# Reading the interface between LolA and a minibinder

A helical phenylalanine gave this site its character, meeting a binder tyrosine through both packing and a backbone hydrogen bond. It belonged to the target, the outer membrane lipoprotein carrier protein LolA from a Marinimicrobia bacterium. All structures and binding effects here were computed, and none were measured.

Target sequence: MLSTLFLSLTLLFSAFSYNAWLEKFRTSLHQPKGVQFSITITQNELNTISLTSAFVQMQDSSKMAIDMEKEVIIVTGDTIKTFNKITKQLIIDKIISSEFGLFTLIKGNINHSYLTKTNLMKDYVRLYFKIDEYDYSGFFEIRKDGTPQKMHLSFAQDQYIKIDVSNFKAGLKNNDFFALPRFEEVINLYE

Starting binder, 63 residues: MRKYYEVLLKAKSGSWFERYFMEDEDGKLYVYDPYGGRFGPAERILKRVIDYKIVKELESDEE

Backbone model:
Amino acid sequence: MLSTLFLSLTLLFSAFSYNAWLEKFRTSLHQPKGVQFSITITQNELNTISLTSAFVQMQDSSKMAIDMEKEVIIVTGDTIKTFNKITKQLIIDKIISSEFGLFTLIKGNINHSYLTKTNLMKDYVRLYFKIDEYDYSGFFEIRKDGTPQKMHLSFAQDQYIKIDVSNFKAGLKNNDFFALPRFEEVINLYE
Amino acid sequence: MRKYYEVLLKAKSGSWFERYFMEDEDGKLYVYDPYGGRFGPAERILKRVIDYKIVKELESDEE
């Protein structure tokens, strides 16, 4: 009786997909002191290629700030704040969709069950994934210590997001990374 | 051929703010979602504003 139950629980537990490299990656992103890094975002969407540089700070898995040339985006829980550096407008909205995209890619938030292949190379590891529900695929490329260097998400056709990571390190640049420049106007889009 | 627009949207407060729209070959409108990093259906934002106007068509950049 107990041996049968123990075996059943062991089989159930072993049926869950687990990838130690993905957990090492997540651990590198969710350090207690937070993390900071620079990114270059390359997007090809409908025959237009764009390139954006940004500075990222993350803490507590629920807090992220992305500082770009024309805007700052701050996410806290389900609230997104977008500050336009030109107009000085602050737009506040709620994150209603949990669809996998740019921010979930930066956070490394992917289910272990979506991983399809792990390639170990001399200086890095690639974690390939596929999300069949949306026909998405991509990979995370991490150093052997788990820190990220590249992220890639492909949508159904010739549309993709590529993220190149540089200057990754523990800690935040400042203790108040939610501090926005003075804004002239607030636009609240949530209900 | 797809077209890209700079669009001003009028919030319920009466304030105008900018978003980028894309029109596909069938004439359907999409709005850029900075959180998702892609264009999604424009009705998602249009049902939450009281007016909009197309400011200009952006050149399709091949560079």
């Amino acid at each position: 009786m107990l041996s049968t139950l123990f075996l059943s629980l062991t089989l159930l537990f072993s049926a869950f997909s687990y990838n130690a490299w993905l957990e090492k990656f997540r651990t590198s992103l969710h350090q207690p002191k937070g993390v900071q890094f620079s990114i270059t975002i390359t997007q090809n969407e409908l025959n237009t290629i764009s390139l954006t540089s940004a500075f990222v700070q993350m803490q507590d898995s629920s807090k992220m700030a992305i500082d770009m040339e024309k805007e700052v985006i701050i996410v806290t829980g389900d609230t997104i704040k977008t500050f336009n550096k030109i107009t000085k407008q602050l737009i506040i909205d709620k994150i209603i969709s949990s669809e996998f995209g740019l921010f979930t890619l930066i956070k490394g938030n992917i289910n272990h069950s979506y991983l399809t292949k792990t390639n170990l190379m001399k200086d890095y590891v690639r974690l390939y994934f596929k999300i069949d529900e949306y026909d998405y695929s991509g990979f995370f490329e991490i150093r052997k210590d788990g820190t990220p260097q590249k992220m890639h998400l492909s949508f159904a056709q010739d549309q993709y997001i590529k993220i190149d990571v540089s200057n990754f390190k523990a800690g935040l640049k400042n203790n108040d990374f939610f501090a926005l420049p003075r804004f002239e106007e607030v636009i609240n889009l949530y209900e | 051929m797809r077209k890209y627009y700079e669009v001003l949207l009028k919030a319920k407060s009466g304030s105008w703010f900018e978003r980028y729209f894309m029109e596909d070959e069938d004439g359907k409108l999409y709005v850029y979602d900075p959180y998702g990093g892609r264009f999604g259906p424009a009705e998602r934002i249009l049902k939450r504003v009281i007016d909009y106007k197309i400011v200009k068509e952006l050149e399709s950049d091949e560079e």

Each candidate was made from the best design so far, called the parent, and compared with it.

## The binder's second strand

Engineered into the starting design, F17->N was predicted to loosen binding sharply. The binder's phenylalanine had rested against target I91, I187 and L189, whereas the asparagine variant could not be placed reliably. A small polar amide was probably a poor match for that greasy patch.

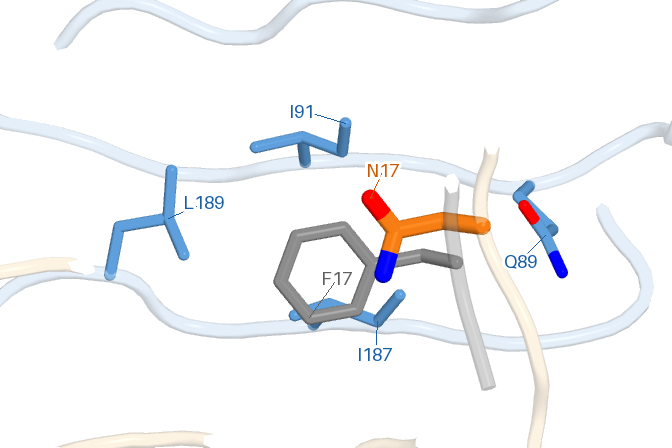
F17->N beside target Q89, I91, I187 and L189, with the old side chain gray, the new one orange and target residues blue. Here and below, any dashes link polar atoms that lie close in one sampled model; some don't hold up in repeat predictions, and the text doesn't count them.

With R19->A, the binder was modelled as a much looser partner. The arginine had only grazed target I91 and L189, yet with alanine the pose shifted, and binder Y32 traded its hydrogen bond with target Q43 for one with E45. The long side chain may have helped orient the binder.

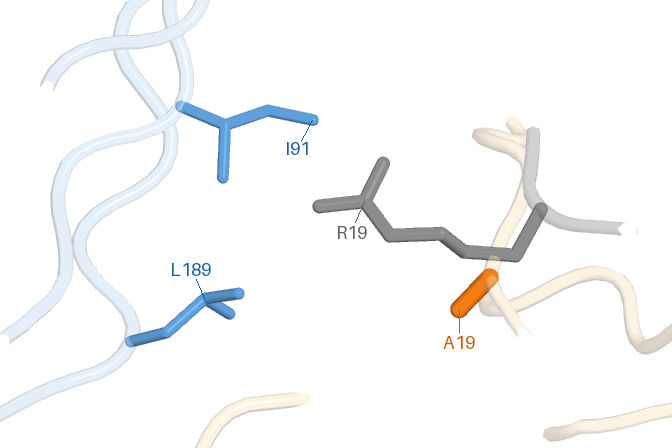
R19->A beside target I91 and L189.

When S15->N was made, the binder was expected to bind worse. Asparagine kept serine's hydrogen bond to target E185 and its contact with I187, and added packing against E185, so the contacts did not explain the loss.

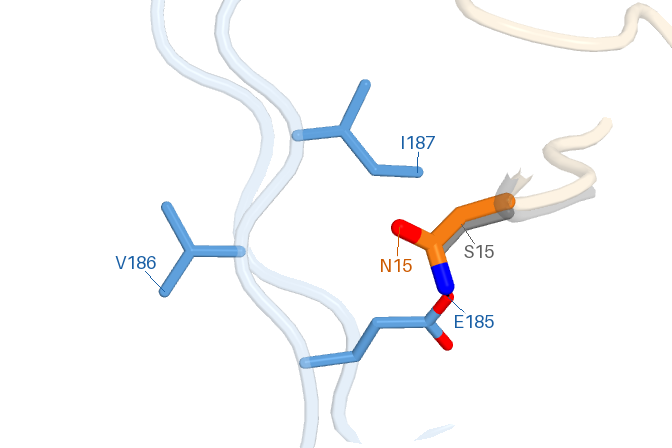
S15->N near target E185, V186 and I187.

## The central loop and its flanks

The G36->T variant's predicted affinity rose above the parent's, and it became the new parent. This loop position kept its backbone hydrogen bond with target L102, while binder R38 lost one to the backbone of target F100. Threonine may have helped by making the loop less flexible.

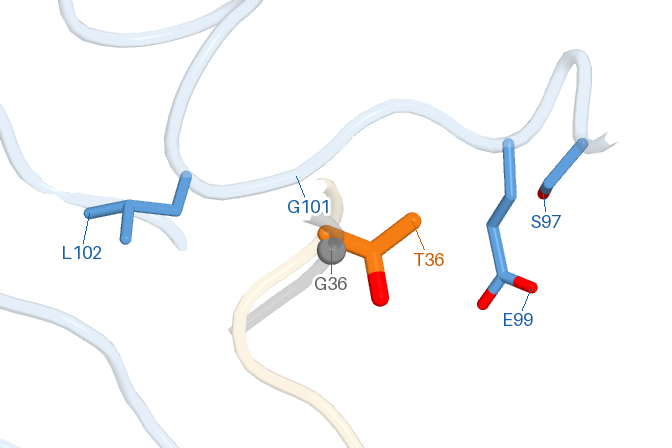
G36->T among target S97, E99, G101 and L102.

Introduced into the binder's helix, I45->V preserved predicted binding and was not adopted. Both side chains merely brushed target L189, so one carbon fewer apparently mattered little.

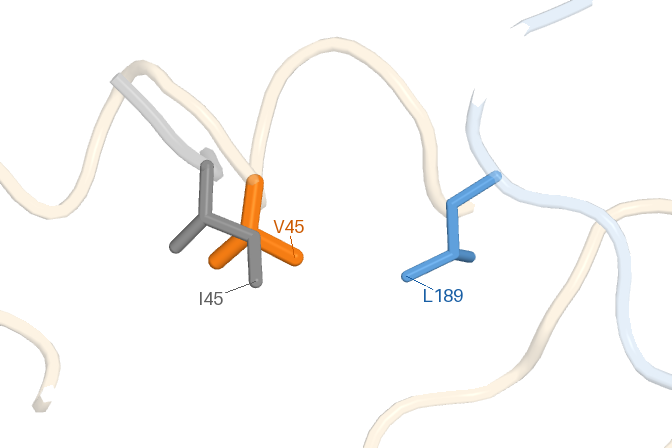
I45->V next to target L189.

With F17->L, back on the second strand, the target was predicted to find an equally good partner, and the parent stayed. Leucine held target I91 and I187 but lost L189, while binder R44 gained a salt bridge to target D93. Set beside the asparagine result, this suggested that hydrophobicity mattered more than aromaticity.

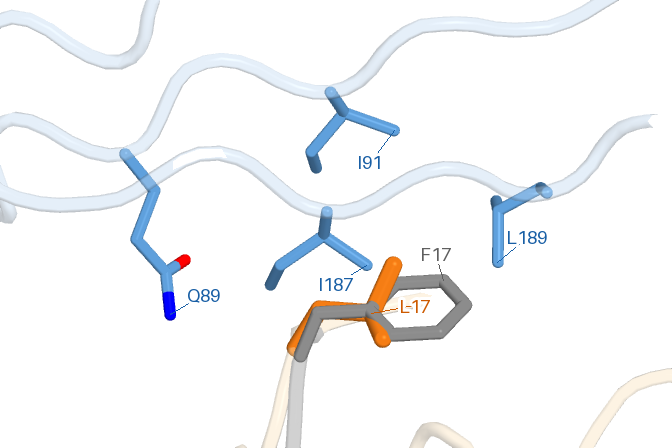
F17->L beside target Q89, I91, I187 and L189.

Once Y35->W was made, the binder was predicted to bind worse. The loop tyrosine had nestled among target V75, I80, I95, F103 and T104. Tryptophan kept the backbone bond with F103 and most of that packing but lost I80, perhaps because its larger ring fitted less snugly.

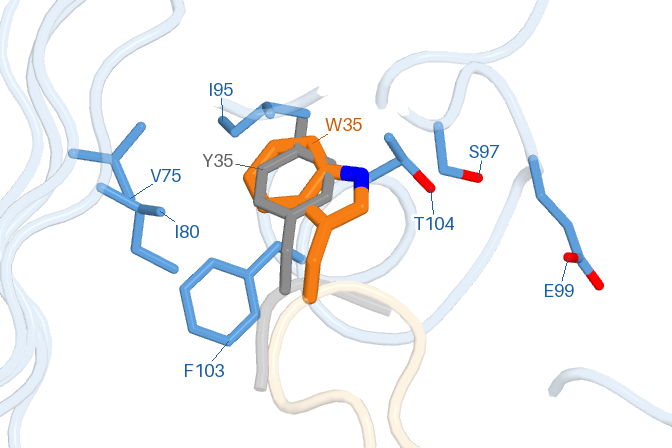
Y35->W among target V75, I80, I95, F103 and T104.

The R38->M variant's computed affinity climbed above the parent's, and the mutation was carried forward. On the fourth strand, arginine had formed a salt bridge with target E99 and a hydrogen bond to Y136. Methionine gave up both but still lay against target Y136 and F155. Those aromatic surroundings probably suited an uncharged chain, which costs less to remove from water.

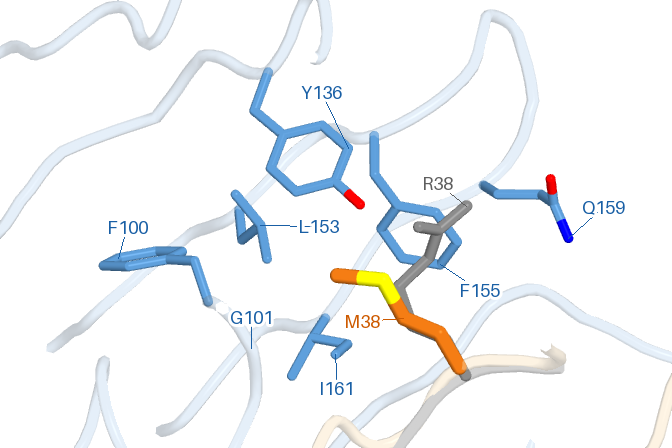
R38->M near target F100, Y136, L153, F155 and I161.

## The binder's helix

Engineered in together, R44->E and R48->N greatly loosened predicted binding. Binder R44 lost its salt bridge to target E99, and binder R48 lost both its bridge to target D93 and its hydrogen bond to the L189 backbone. Removing positive charge opposite these acids was the likely cause, though neither mutation could be blamed alone.

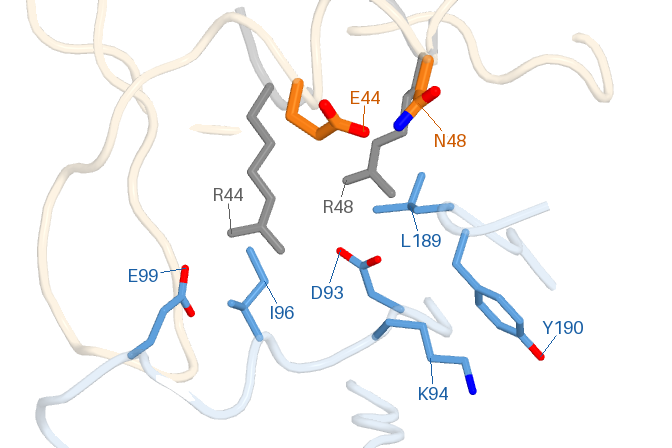
R44->E and R48->N near target D93, E99 and L189.

With R48->F, the binder became a looser partner in the model. The ring lay along target L189, Y190 and E191 but could not replace arginine's salt bridge to D93. Binder R44 switched from target E99 to D93, which may have softened the loss.

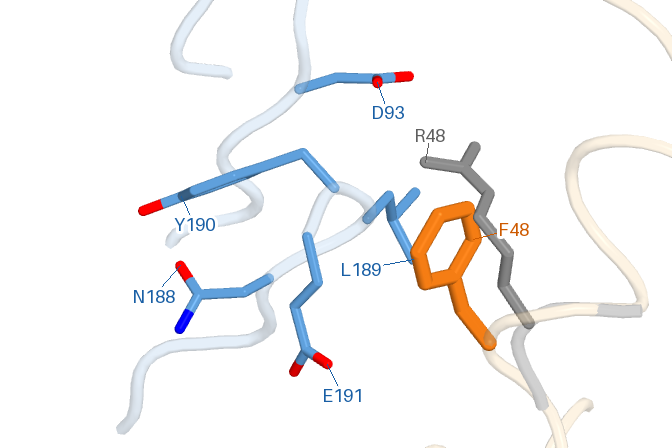
R48->F beside target D93, L189, Y190 and E191.

When I45->V and R48->K were combined, the binder was predicted to bind better, and both entered the parent. Lysine kept the bridge to target D93 and leaned against L189 instead of bonding to its backbone. Valine still only skimmed L189. Since I45->V alone had been neutral in an earlier parent, lysine probably supplied the gain.

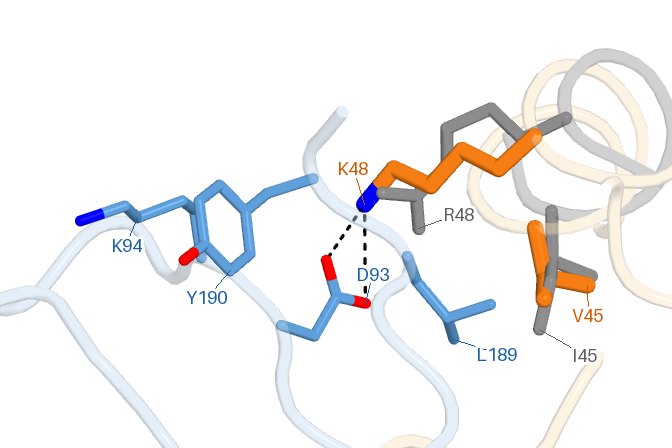
I45->V and R48->K near target D93, K94, L189 and Y190.

## Around the loop, tail and helix

The predicted affinity of the candidate carrying P34->A and E63->R stayed level with the parent's, and neither was kept. In the loop, alanine exchanged proline's contact with target I80 for faint ones with I73, L102 and F103. At the previously unengaged tail position, arginine hydrogen-bonded to target S50, without a net benefit for the pair.

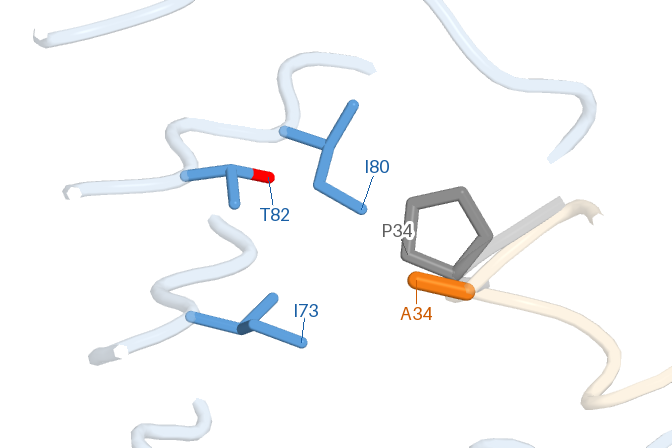
P34->A beside target I73, I80 and T82.

Built into the fourth strand, F39->Y left modelled binding unchanged and was set aside. Phenylalanine had no lasting target contact in this parent, and tyrosine scarcely reached target E45, so its hydroxyl seemed to have little to do.

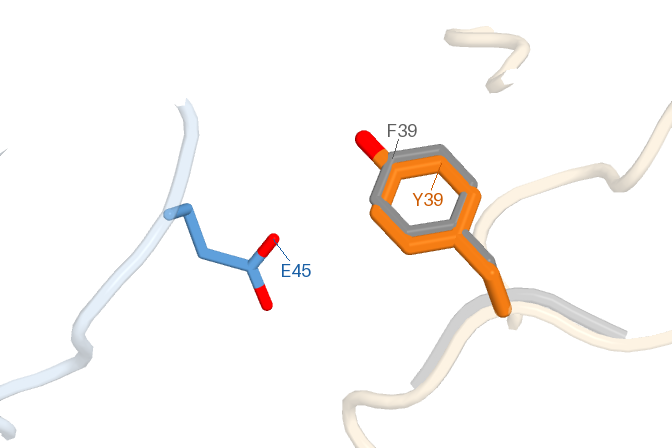
F39->Y near target E45.

Given M22->E and E63->R, the binder was expected to be much the same partner, and the parent stood. Neither the second-strand position nor the tail engaged the target steadily, before or after. The tail's earlier bond to target S50 did not recur.

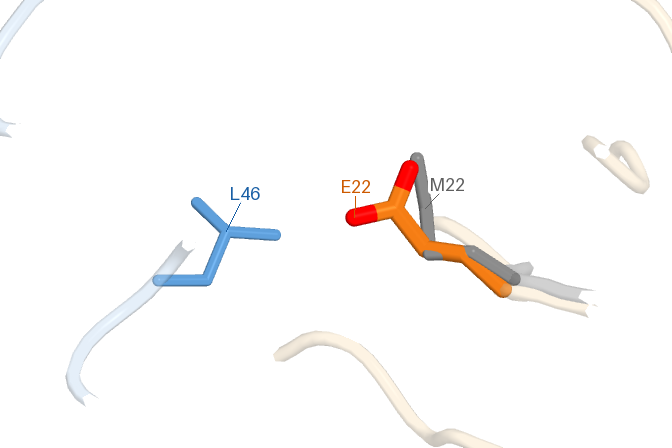
M22->E with target L46.

When T36->Y and D61->T were made, the binder was computed to bind worse. Tyrosine kept the backbone bond with target L102 and added a hydrogen bond to the I96 backbone, while the tail threonine bonded to the backbone of target N47. However, binder P34 lost contact with target I80. The bulky ring may have disturbed the loop, but the two mutations were not separated.

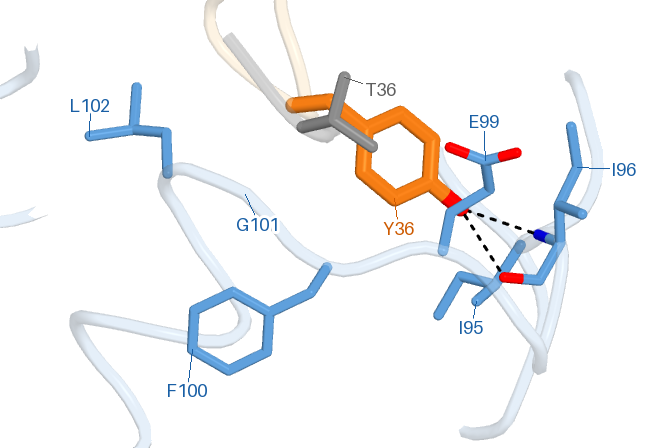
T36->Y among target I96, E99, G101 and L102.

For P34->A alone, predicted affinity remained level with the parent's, so proline stayed. Contact with target I80 again gave way to light touches on I73, L102 and F103. Losing that proline contact was therefore unlikely to explain the previous candidate by itself.

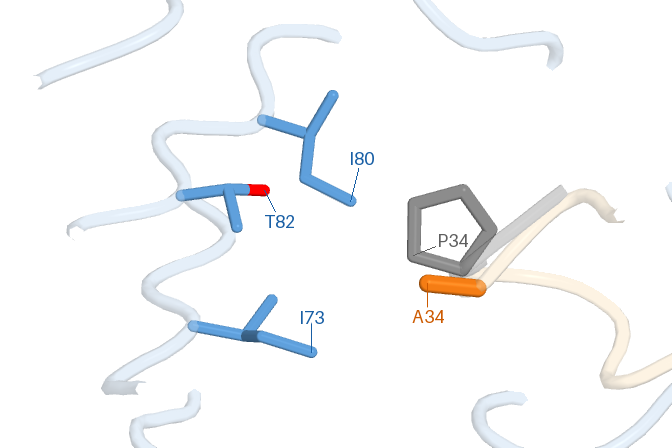
P34->A with target I73, I80 and T82.

Placed in the parent's helix, K48->D weakened predicted binding severely. Aspartate still touched target L189, but it set a negative charge beside D93, where lysine had formed a salt bridge. Repulsion in place of attraction was the likely reason.

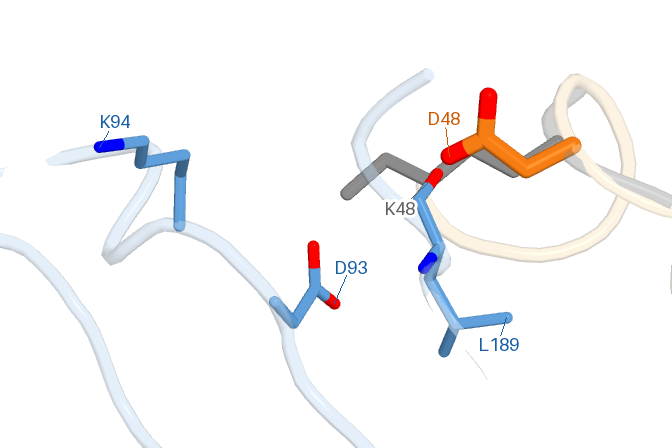
K48->D beside target D93, K94 and L189.

## The interface as a whole

The best design carried G36->T, R38->M, I45->V and R48->K. It was predicted to bind far better than the start, with a confidently modelled interface.

Final binder: MRKYYEVLLKAKSGSWFERYFMEDEDGKLYVYDPYTGMFGPAERVLKKVIDYKIVKELESDEE

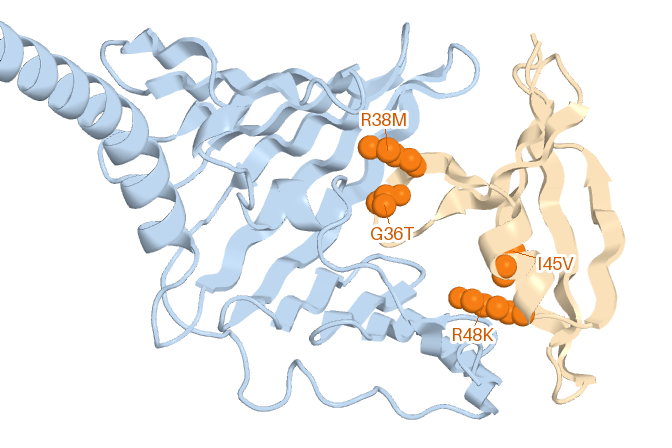
The final complex, with the target pale blue, the binder pale orange and side chains that differ from the start as orange spheres.

The predictions favored a binder that covered LolA's hydrophobic patches: phenylalanine or leucine at 17 against target I91 and I187, tyrosine at 35 beside target F103, and methionine at 38 against target Y136 and F155. They preferred threonine to glycine at 36, where the loop paired with the target backbone. At 48 they favored a positive charge facing target D93, with lysine apparently best.

They argued against asparagine at binder positions 15 and 17, trimming R19 to alanine, enlarging Y35 to tryptophan, and stripping positive charge from the helix, especially by putting an acid at 48. Binder positions 22, 34, 39, 45 and 63 tolerated the mutations tried but offered no clear predicted gain.